Biochemist: The target is a bacterial ankyrin repeat protein, and the site mixes leucines and a tyrosine with polar loops and charges of both signs. How does a 65-residue minibinder cover the greasy parts without stranding the polar ones?

The target sequence is: MAQENPYLLHILIRNLNQDNLEGSLEKIRKLLEKSPNCVNRQDETGNTPLHYLAGLQPHKPGPRITVFASPVKTRRGVHPDDLQNLASELITTHGADPNLKNKTGLLPVDLLSSDSVEFNKILSSPPNSPPRSPISASA

The starting binder is: FFEFLRQQSEDDQRVFYRYAGRYDPSVIRALARLVDRSAAEGGYDLARSFMSGFIRRMRRAAAAQ

Here is the predicted structure of the unmutated complex.
């Protein structure tokens, strides 16, 4: 019995930062291999892991001068590209449903700022869109 | 909660107050708890995202009729 917490995926995503990103990604992938059903599980607020992932994306650029020897909290941000890649992986590989609403009626896409067109596309896309054969390009 | 609401634009604040009455009070209370809990855990970006996302959704719901 290796399952510790039904909301471990939510916790891993909520606590992501640049320092723990690669370790957390491995834990997330391993967790979903064991327990694929947690990818769409809703916690006490109704949030799925996608809600927390979308909500972590910064919606304003930081001030230019705050990068100098800042407190620990400036090291917590995850780069938007990494958040987008994880969201795409959850949806396409693990079957995450971006159309589940939390208890306040919000979808994960509702939590994004307008800065990330790609992230909006990932979270707003149809649940199933099979790719057109890029695989035949083996050279 | 109200601290994050005041950080929204005045137009967004007006949207919230105009349409909040159309929501079950438990939904508004859940939003306030979610925003406050996220901020207390140091997730100010999360708290802000929940607040702005809710207002955006209110705006879309009003536009869709």
């Amino acid at each position: 019995m290796a399952q510790e917490n039904p909301y471990l995926l939510h916790i891993l995503i909520r606590n992501l930062n640049q320092d723990n990103l690669e370790g957390s990604l491995e834990k997330i992938r391993k967790l979903l291999e064991k327990s694929p059903n947690c990818v769409n599980r809703q916690d006490e607020t109704g949030n799925t892991p996608l809600h927390y992932l979308a909500g972590l994306q910064p919606h304003k650029p930081g001030p230019r001068i705050t990068v100098f020897a800042s407190p620990v909290k400036t090291r917590r941000g995850v780069h938007p590209d990494d958040l987008q890649n994880l969201a795409s992986e959850l949806i396409t590989t693990h079957g995450a449903d971006p159309n589940l609403k939390n208890k306040t009626g919000l979808l994960p896409v509702d939590l994004l700022s307008s800065d990330s067109v790609e992230f909006n596309k990932i979270l707003s896309s149809p649940p199933n869109s099979p790719p057109r054969s890029p695989i035949s390009a083996s050279a | 909660f109200f601290e994050f609401l005041r950080q929204q634009s005045e137009d967004d604040q007006r949207v919230f107050y105009r349409y909040a009455g159309r929501y079950d009070p438990s939904v508004i209370r859940a939003l306030a708890r979610l925003v406050d809990r996220s901020a207390a855990e140091g997730g100010y970006d999360l708290a802000r995202s929940f607040m702005s996302g809710f207002i955006r959704r209110m705006r879309r719901a009003a536009a869709a009729q």

Structural biologist: It starts with helices 3 and 4 against that surface. All structures and effects here are computational, so a prediction, not an assay, decides each outcome.

Biochemist: Is binding preserved in the R37K+D45Q+S49Y+F54N variant?

Structural biologist: No, it's predicted to fall, with no reliable pose. In helix 3, R37 forms a salt bridge with target E44. In helix 4, D45 grazes the target, S49 hydrogen-bonds to target G55's backbone, and F54 rests on target T104 and L106. Tyrosine may crowd the backbone, while asparagine offers less hydrophobic cover.

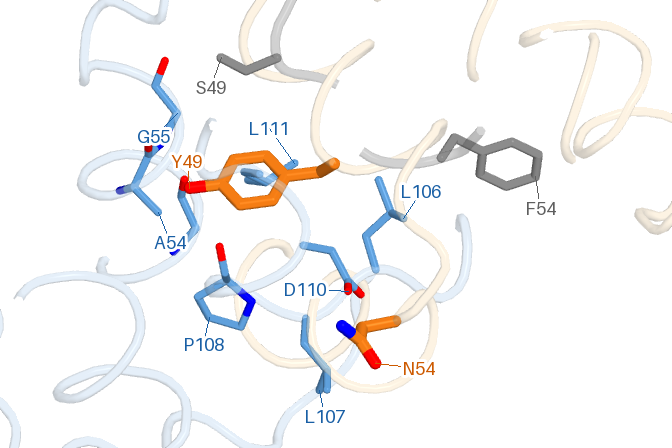
S49Y and F54N overlaid on the earlier pose near target G55 and L106, with old side chains gray, new ones orange and target residues blue. Dashes in these pictures mark polar contacts in a single prediction; the discussion ignores those that don't recur across predictions.

Biochemist: Weaker or stronger: the binder with L31M+L34F+F50Y?

Structural biologist: Weaker, by prediction, and its placement is uncertain. The helix 3 leucines lie against target T104 and T45, and helix 4's F50 against target N47 and L111. All stay largely hydrophobic, so shape or the added hydroxyl may be responsible.

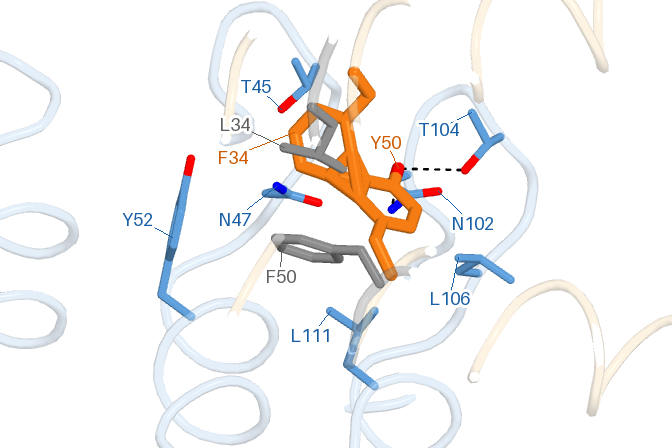
F50Y and L34F near target T45, N47 and L111.

Biochemist: Does G42Y+S49L+F50L+R57L raise, lower or preserve binding?

Structural biologist: It's predicted to lower it, leaving no trustworthy pose. Loop residue G42 has no steady contact, but helix 4's R57 pairs with target D110 and hydrogen-bonds to target G105's backbone. Leucines can reproduce neither those bonds nor S49's.

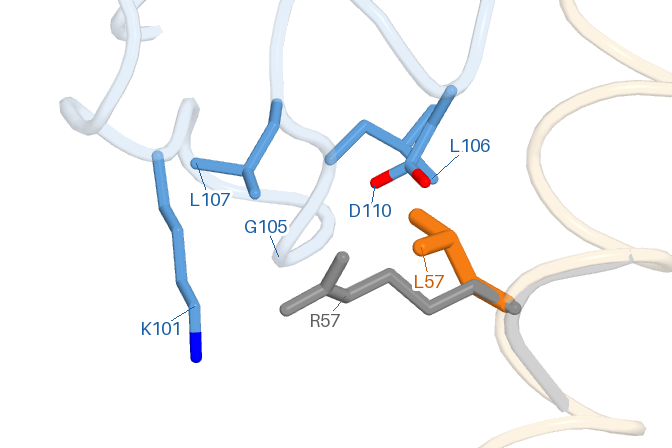
R57L overlaid on the earlier pose near target G105 and D110.

Biochemist: Does binding survive R37L+D45Q+L46K+F50H?

Structural biologist: It's reduced in the prediction, with no settled pose. Helix 4's L46 nestles among target R14, Y52, G55 and L56. Lysine there would bring positive charge beside an arginine, while R37L removes a salt bridge.

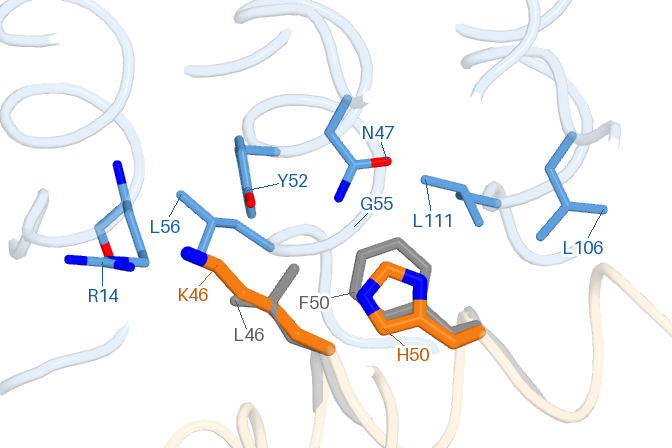
L46K and F50H overlaid on the earlier pose near target R14, Y52 and L111.

Biochemist: Weaker or stronger with S49Y+F50S+F54Y+R57H?

Structural biologist: Predicted weaker, without a dependable pose. All four alter helix 4's contact face. Serine gives up the ring against target L111, and histidine probably cannot replace arginine's pairing with target D110.

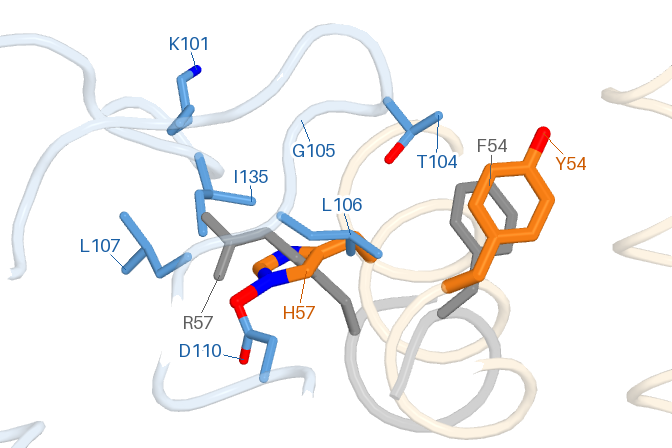
R57H and F54Y near target T104, L106 and D110.

Biochemist: Which way does R37E+L46Q+F50R move binding?

Structural biologist: Down, computationally, and the binder isn't placed reliably. Glutamate would face like-charged target E44, and two hydrophobic contact residues turn polar, probably making them costly to bury.

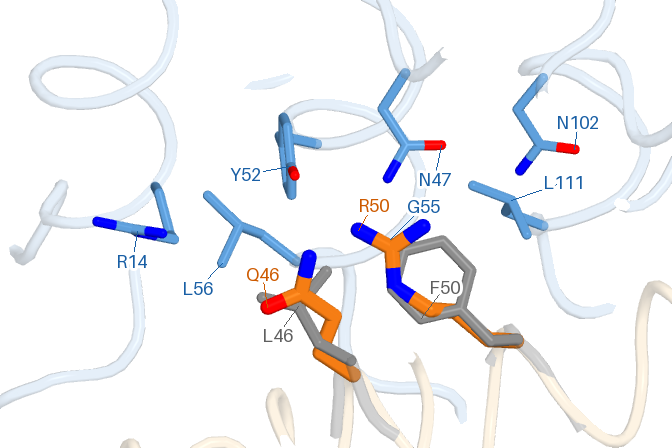
F50R and L46Q overlaid on the earlier pose near target Y52 and L111.

Biochemist: Is binding retained with L34F+G42L+F54M+R56Y?

Structural biologist: No, predicted binding drops, and the pose is doubtful. Helix 4's R56 hydrogen-bonds to target L112's backbone, which tyrosine may not manage. The contacts with target T45 and T104 would also have to adjust to new shapes.

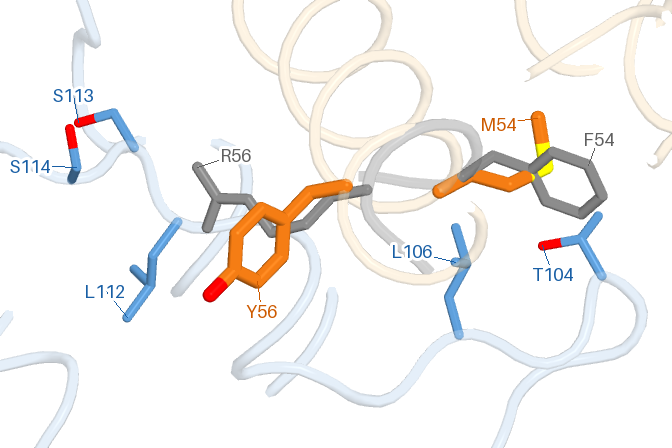
R56Y and F54M overlaid on the earlier pose near target T104 and L112.

Biochemist: Weaker or stronger with A30L+E41D+D45A+F50M?

Structural biologist: Weaker in the model, with no convincing pose. In helix 3, A30 only brushes target T104, while E41 forms a salt bridge with target R14. Aspartate may fall short of that partner, and methionine lacks F50's flat ring.

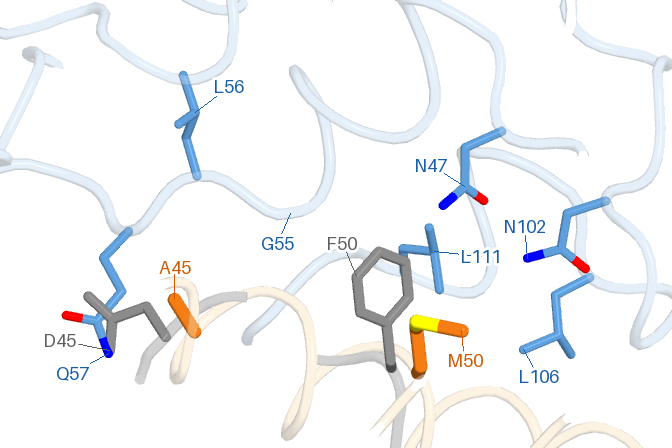
F50M and D45A near target N47, G55 and L111.

Biochemist: Does Y17R+A30S+D45N raise, lower or preserve binding?

Structural biologist: It's predicted to preserve it. Position 17 in helix 2 makes no steady contact either way, and 30 and 45 remain glancing, which may explain the tolerance. The starting design remains the current lead.

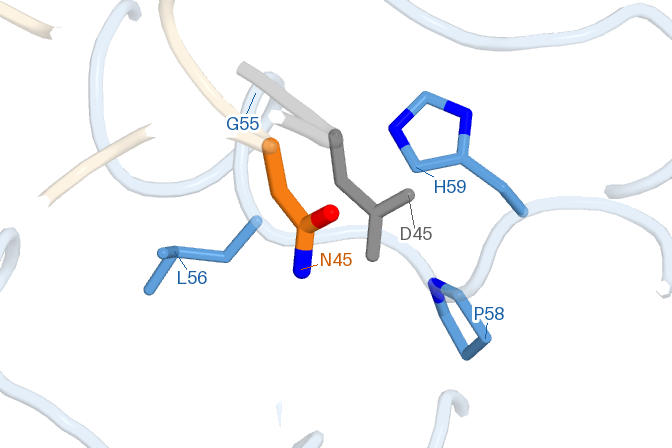
D45N near target G55 and H59.

Biochemist: Is binding preserved with Q8F+G42N+G43N?

Structural biologist: Preserved and improved, by prediction, so this becomes the current lead. Of these loop positions, only 43 gains a steady contact: its new amide hydrogen-bonds to target R14's backbone. Binder R37 also bonds to target Y52, and binder D45 to target H59, while L46 and F54 each lose a leucine contact. The added polar bonds plausibly help, though no mutation is isolated.

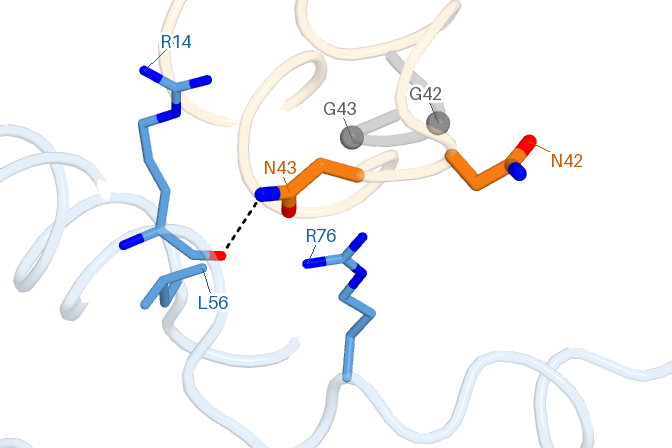
G43N and G42N near target R14 and L56.

Biochemist: Weaker or stronger with A30R+L34N+L46I+R57F?

Structural biologist: Predicted weaker than the current lead, with an unresolved pose. Branched isoleucine may fit poorly where L46 meets target Y52 and G55. Arginine at 30 would approach target K103, and the packing at 34 and 57 changes too.

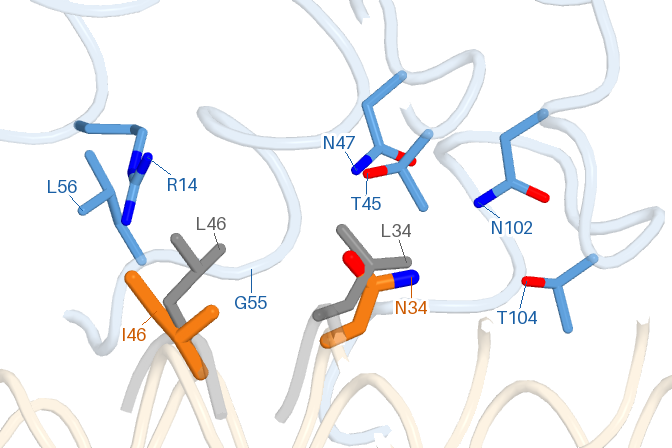
L46I and L34N near target R14, T45 and G55.

Biochemist: What does D45N+S49P+F50L+F54W do to binding?

Structural biologist: It lowers predicted binding sharply, and no credible pose emerges. Binder S49 now hydrogen-bonds to target G55 and H59. Proline removes that hydroxyl and may distort helix 4, just as both phenylalanines change size.

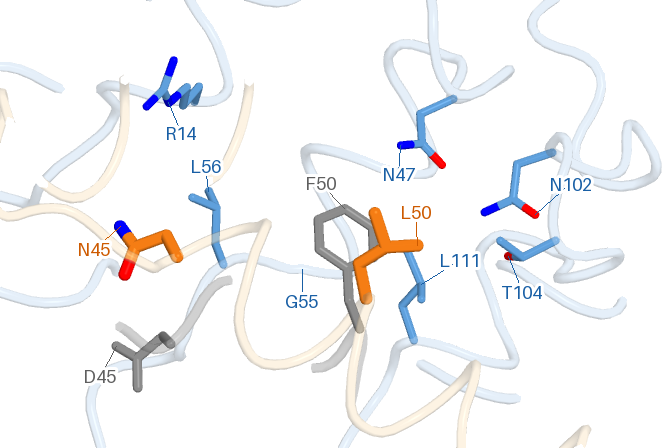
D45N and F50L near target N47, G55 and L111.

Biochemist: Does binding hold with F1M+L34D+S38A+D45N?

Structural biologist: It's predicted to improve greatly, making this the current lead. Where L34 only packed against target T45, aspartate keeps that contact and hydrogen-bonds to both T45 and N47. A carboxylate suits their hydroxyl and amide donors, making it the likeliest contributor, though not an isolated one. Binder S49 adds a bond to target L111's backbone, while N45 loses the bonds to target H59. Terminal position 1 and helix 3's position 38 make no steady contact.

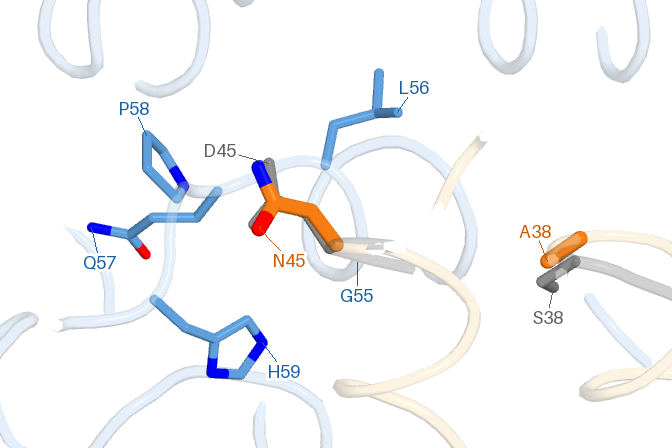
D45N and S38A near target G55, P58 and H59.

Biochemist: Weaker or stronger with Q7L+A20S+N42E+N45D?

Structural biologist: Stronger in the prediction, and it becomes the current lead. Restored D45 packs against target P58 and H59 and regains its hydrogen bonds to H59. Binder E42 skims target R75, perhaps with some charge attraction. Helix 1's L7 grazes target R64 and I65, and helix 2's S20 has no steady contact. Since asparagine at 45 is tolerated in other variants, aspartate seems optional.

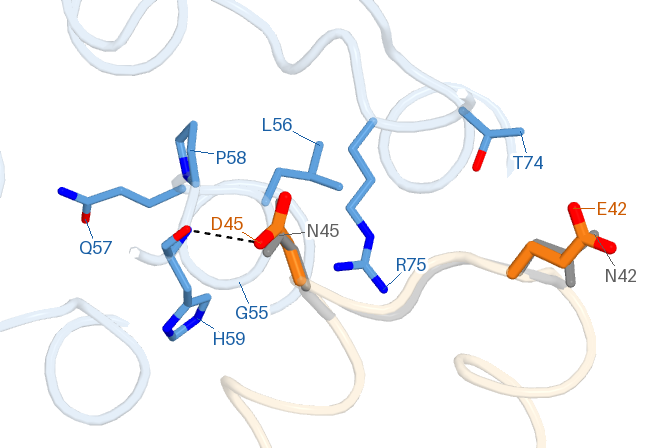
N45D and N42E near target P58, H59 and R75.

Biochemist: Does S9Y+A30L+R33H+D34T raise, lower or preserve binding?

Structural biologist: It lowers it greatly, by prediction. The new loop tyrosine reaches target P63 and R64, but helix 3 loosens from target T45. L30 shifts to target K103 and T104, H33 loses R33's packing, and T34 loses both hydrogen bonds. The added contacts apparently cannot compensate.

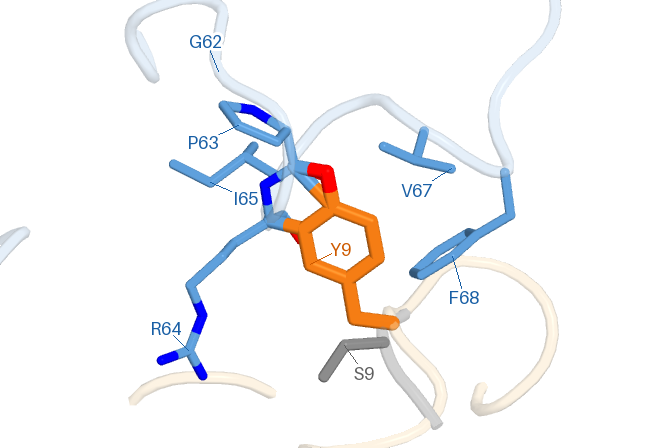
S9Y near target P63 and R64.

Biochemist: Is binding preserved with V27I+L31I+D45G+F54Y?

Structural biologist: No, predicted binding is reduced. Helix 3's positions 27 and 31 and helix 4's 54 keep similar contacts with target T104. Glycine at 45, however, loses the hold on target P58 and H59 and may destabilize helix 4, making it the likeliest cause.

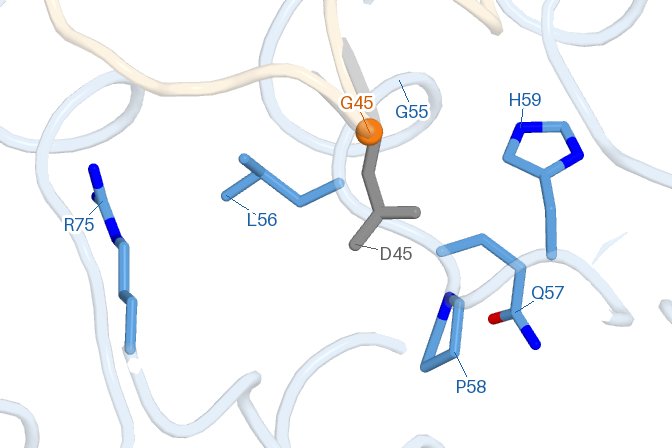
D45G near target P58 and H59.

Biochemist: Weaker or stronger with R33I+L46W+R48E+S49F?

Structural biologist: Much weaker, as modelled. I33 still meets target T45, and W46 gains contacts, including a bond to target G55's backbone. But F49 loses serine's hydrogen bonds, and helix 4's position 48 trades target H59 and K60 for R64. Binder N43 also releases target R14. The bulky rings may displace this polar network.

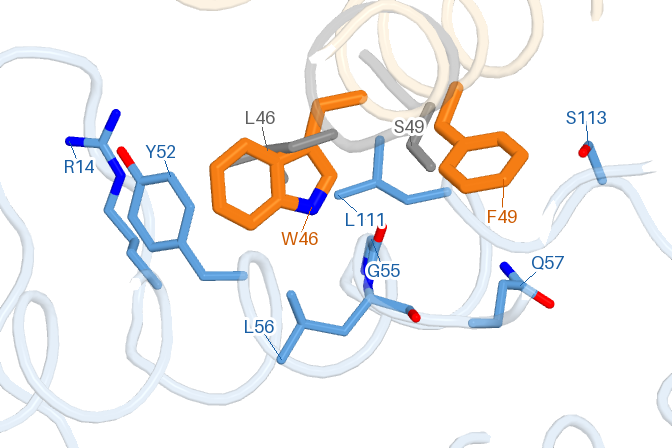
L46W and S49F near target Y52, G55 and L111.

Biochemist: Which design comes out best?

Structural biologist: The current lead, carrying F1M+Q7L+Q8F+A20S+L34D+S38A+G42E+G43N, with aspartate back at 45. It has a confidently modelled interface and is predicted to bind far better than the start.

Its sequence is: MFEFLRLFSEDDQRVFYRYSGRYDPSVIRALARDVDRAAAEENYDLARSFMSGFIRRMRRAAAAQ

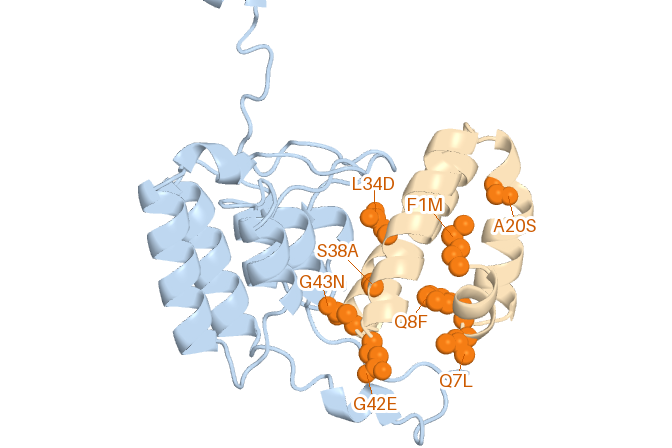
The final complex, with the target pale blue, the binder pale orange and side chains that differ from the start as orange spheres.

Biochemist: So what does this target want from a binder?

Structural biologist: The predictions favor a compact hydrophobic center edged by hydrogen bonds, though the mutations come in groups, so individual preferences are inferences. The center is binder L46 against target Y52 and G55, and F50 against target N47, Y52 and L111. Nearby, V27 and F54 cover target T104, and R57 bonds to its backbone.

Around that, they favor aspartate at 34 for target T45 and N47, arginine at 37 for Y52, glutamate at 41 and asparagine at 43 for R14, and a small hydroxyl at 49 for G55 and H59. Aspartate or asparagine at 45, with R48, suits the target's H59 loop. They disfavor bulk or proline at 49, glycine at 45, replacing L46 or F50, and trading polar bonds for extra surface contact.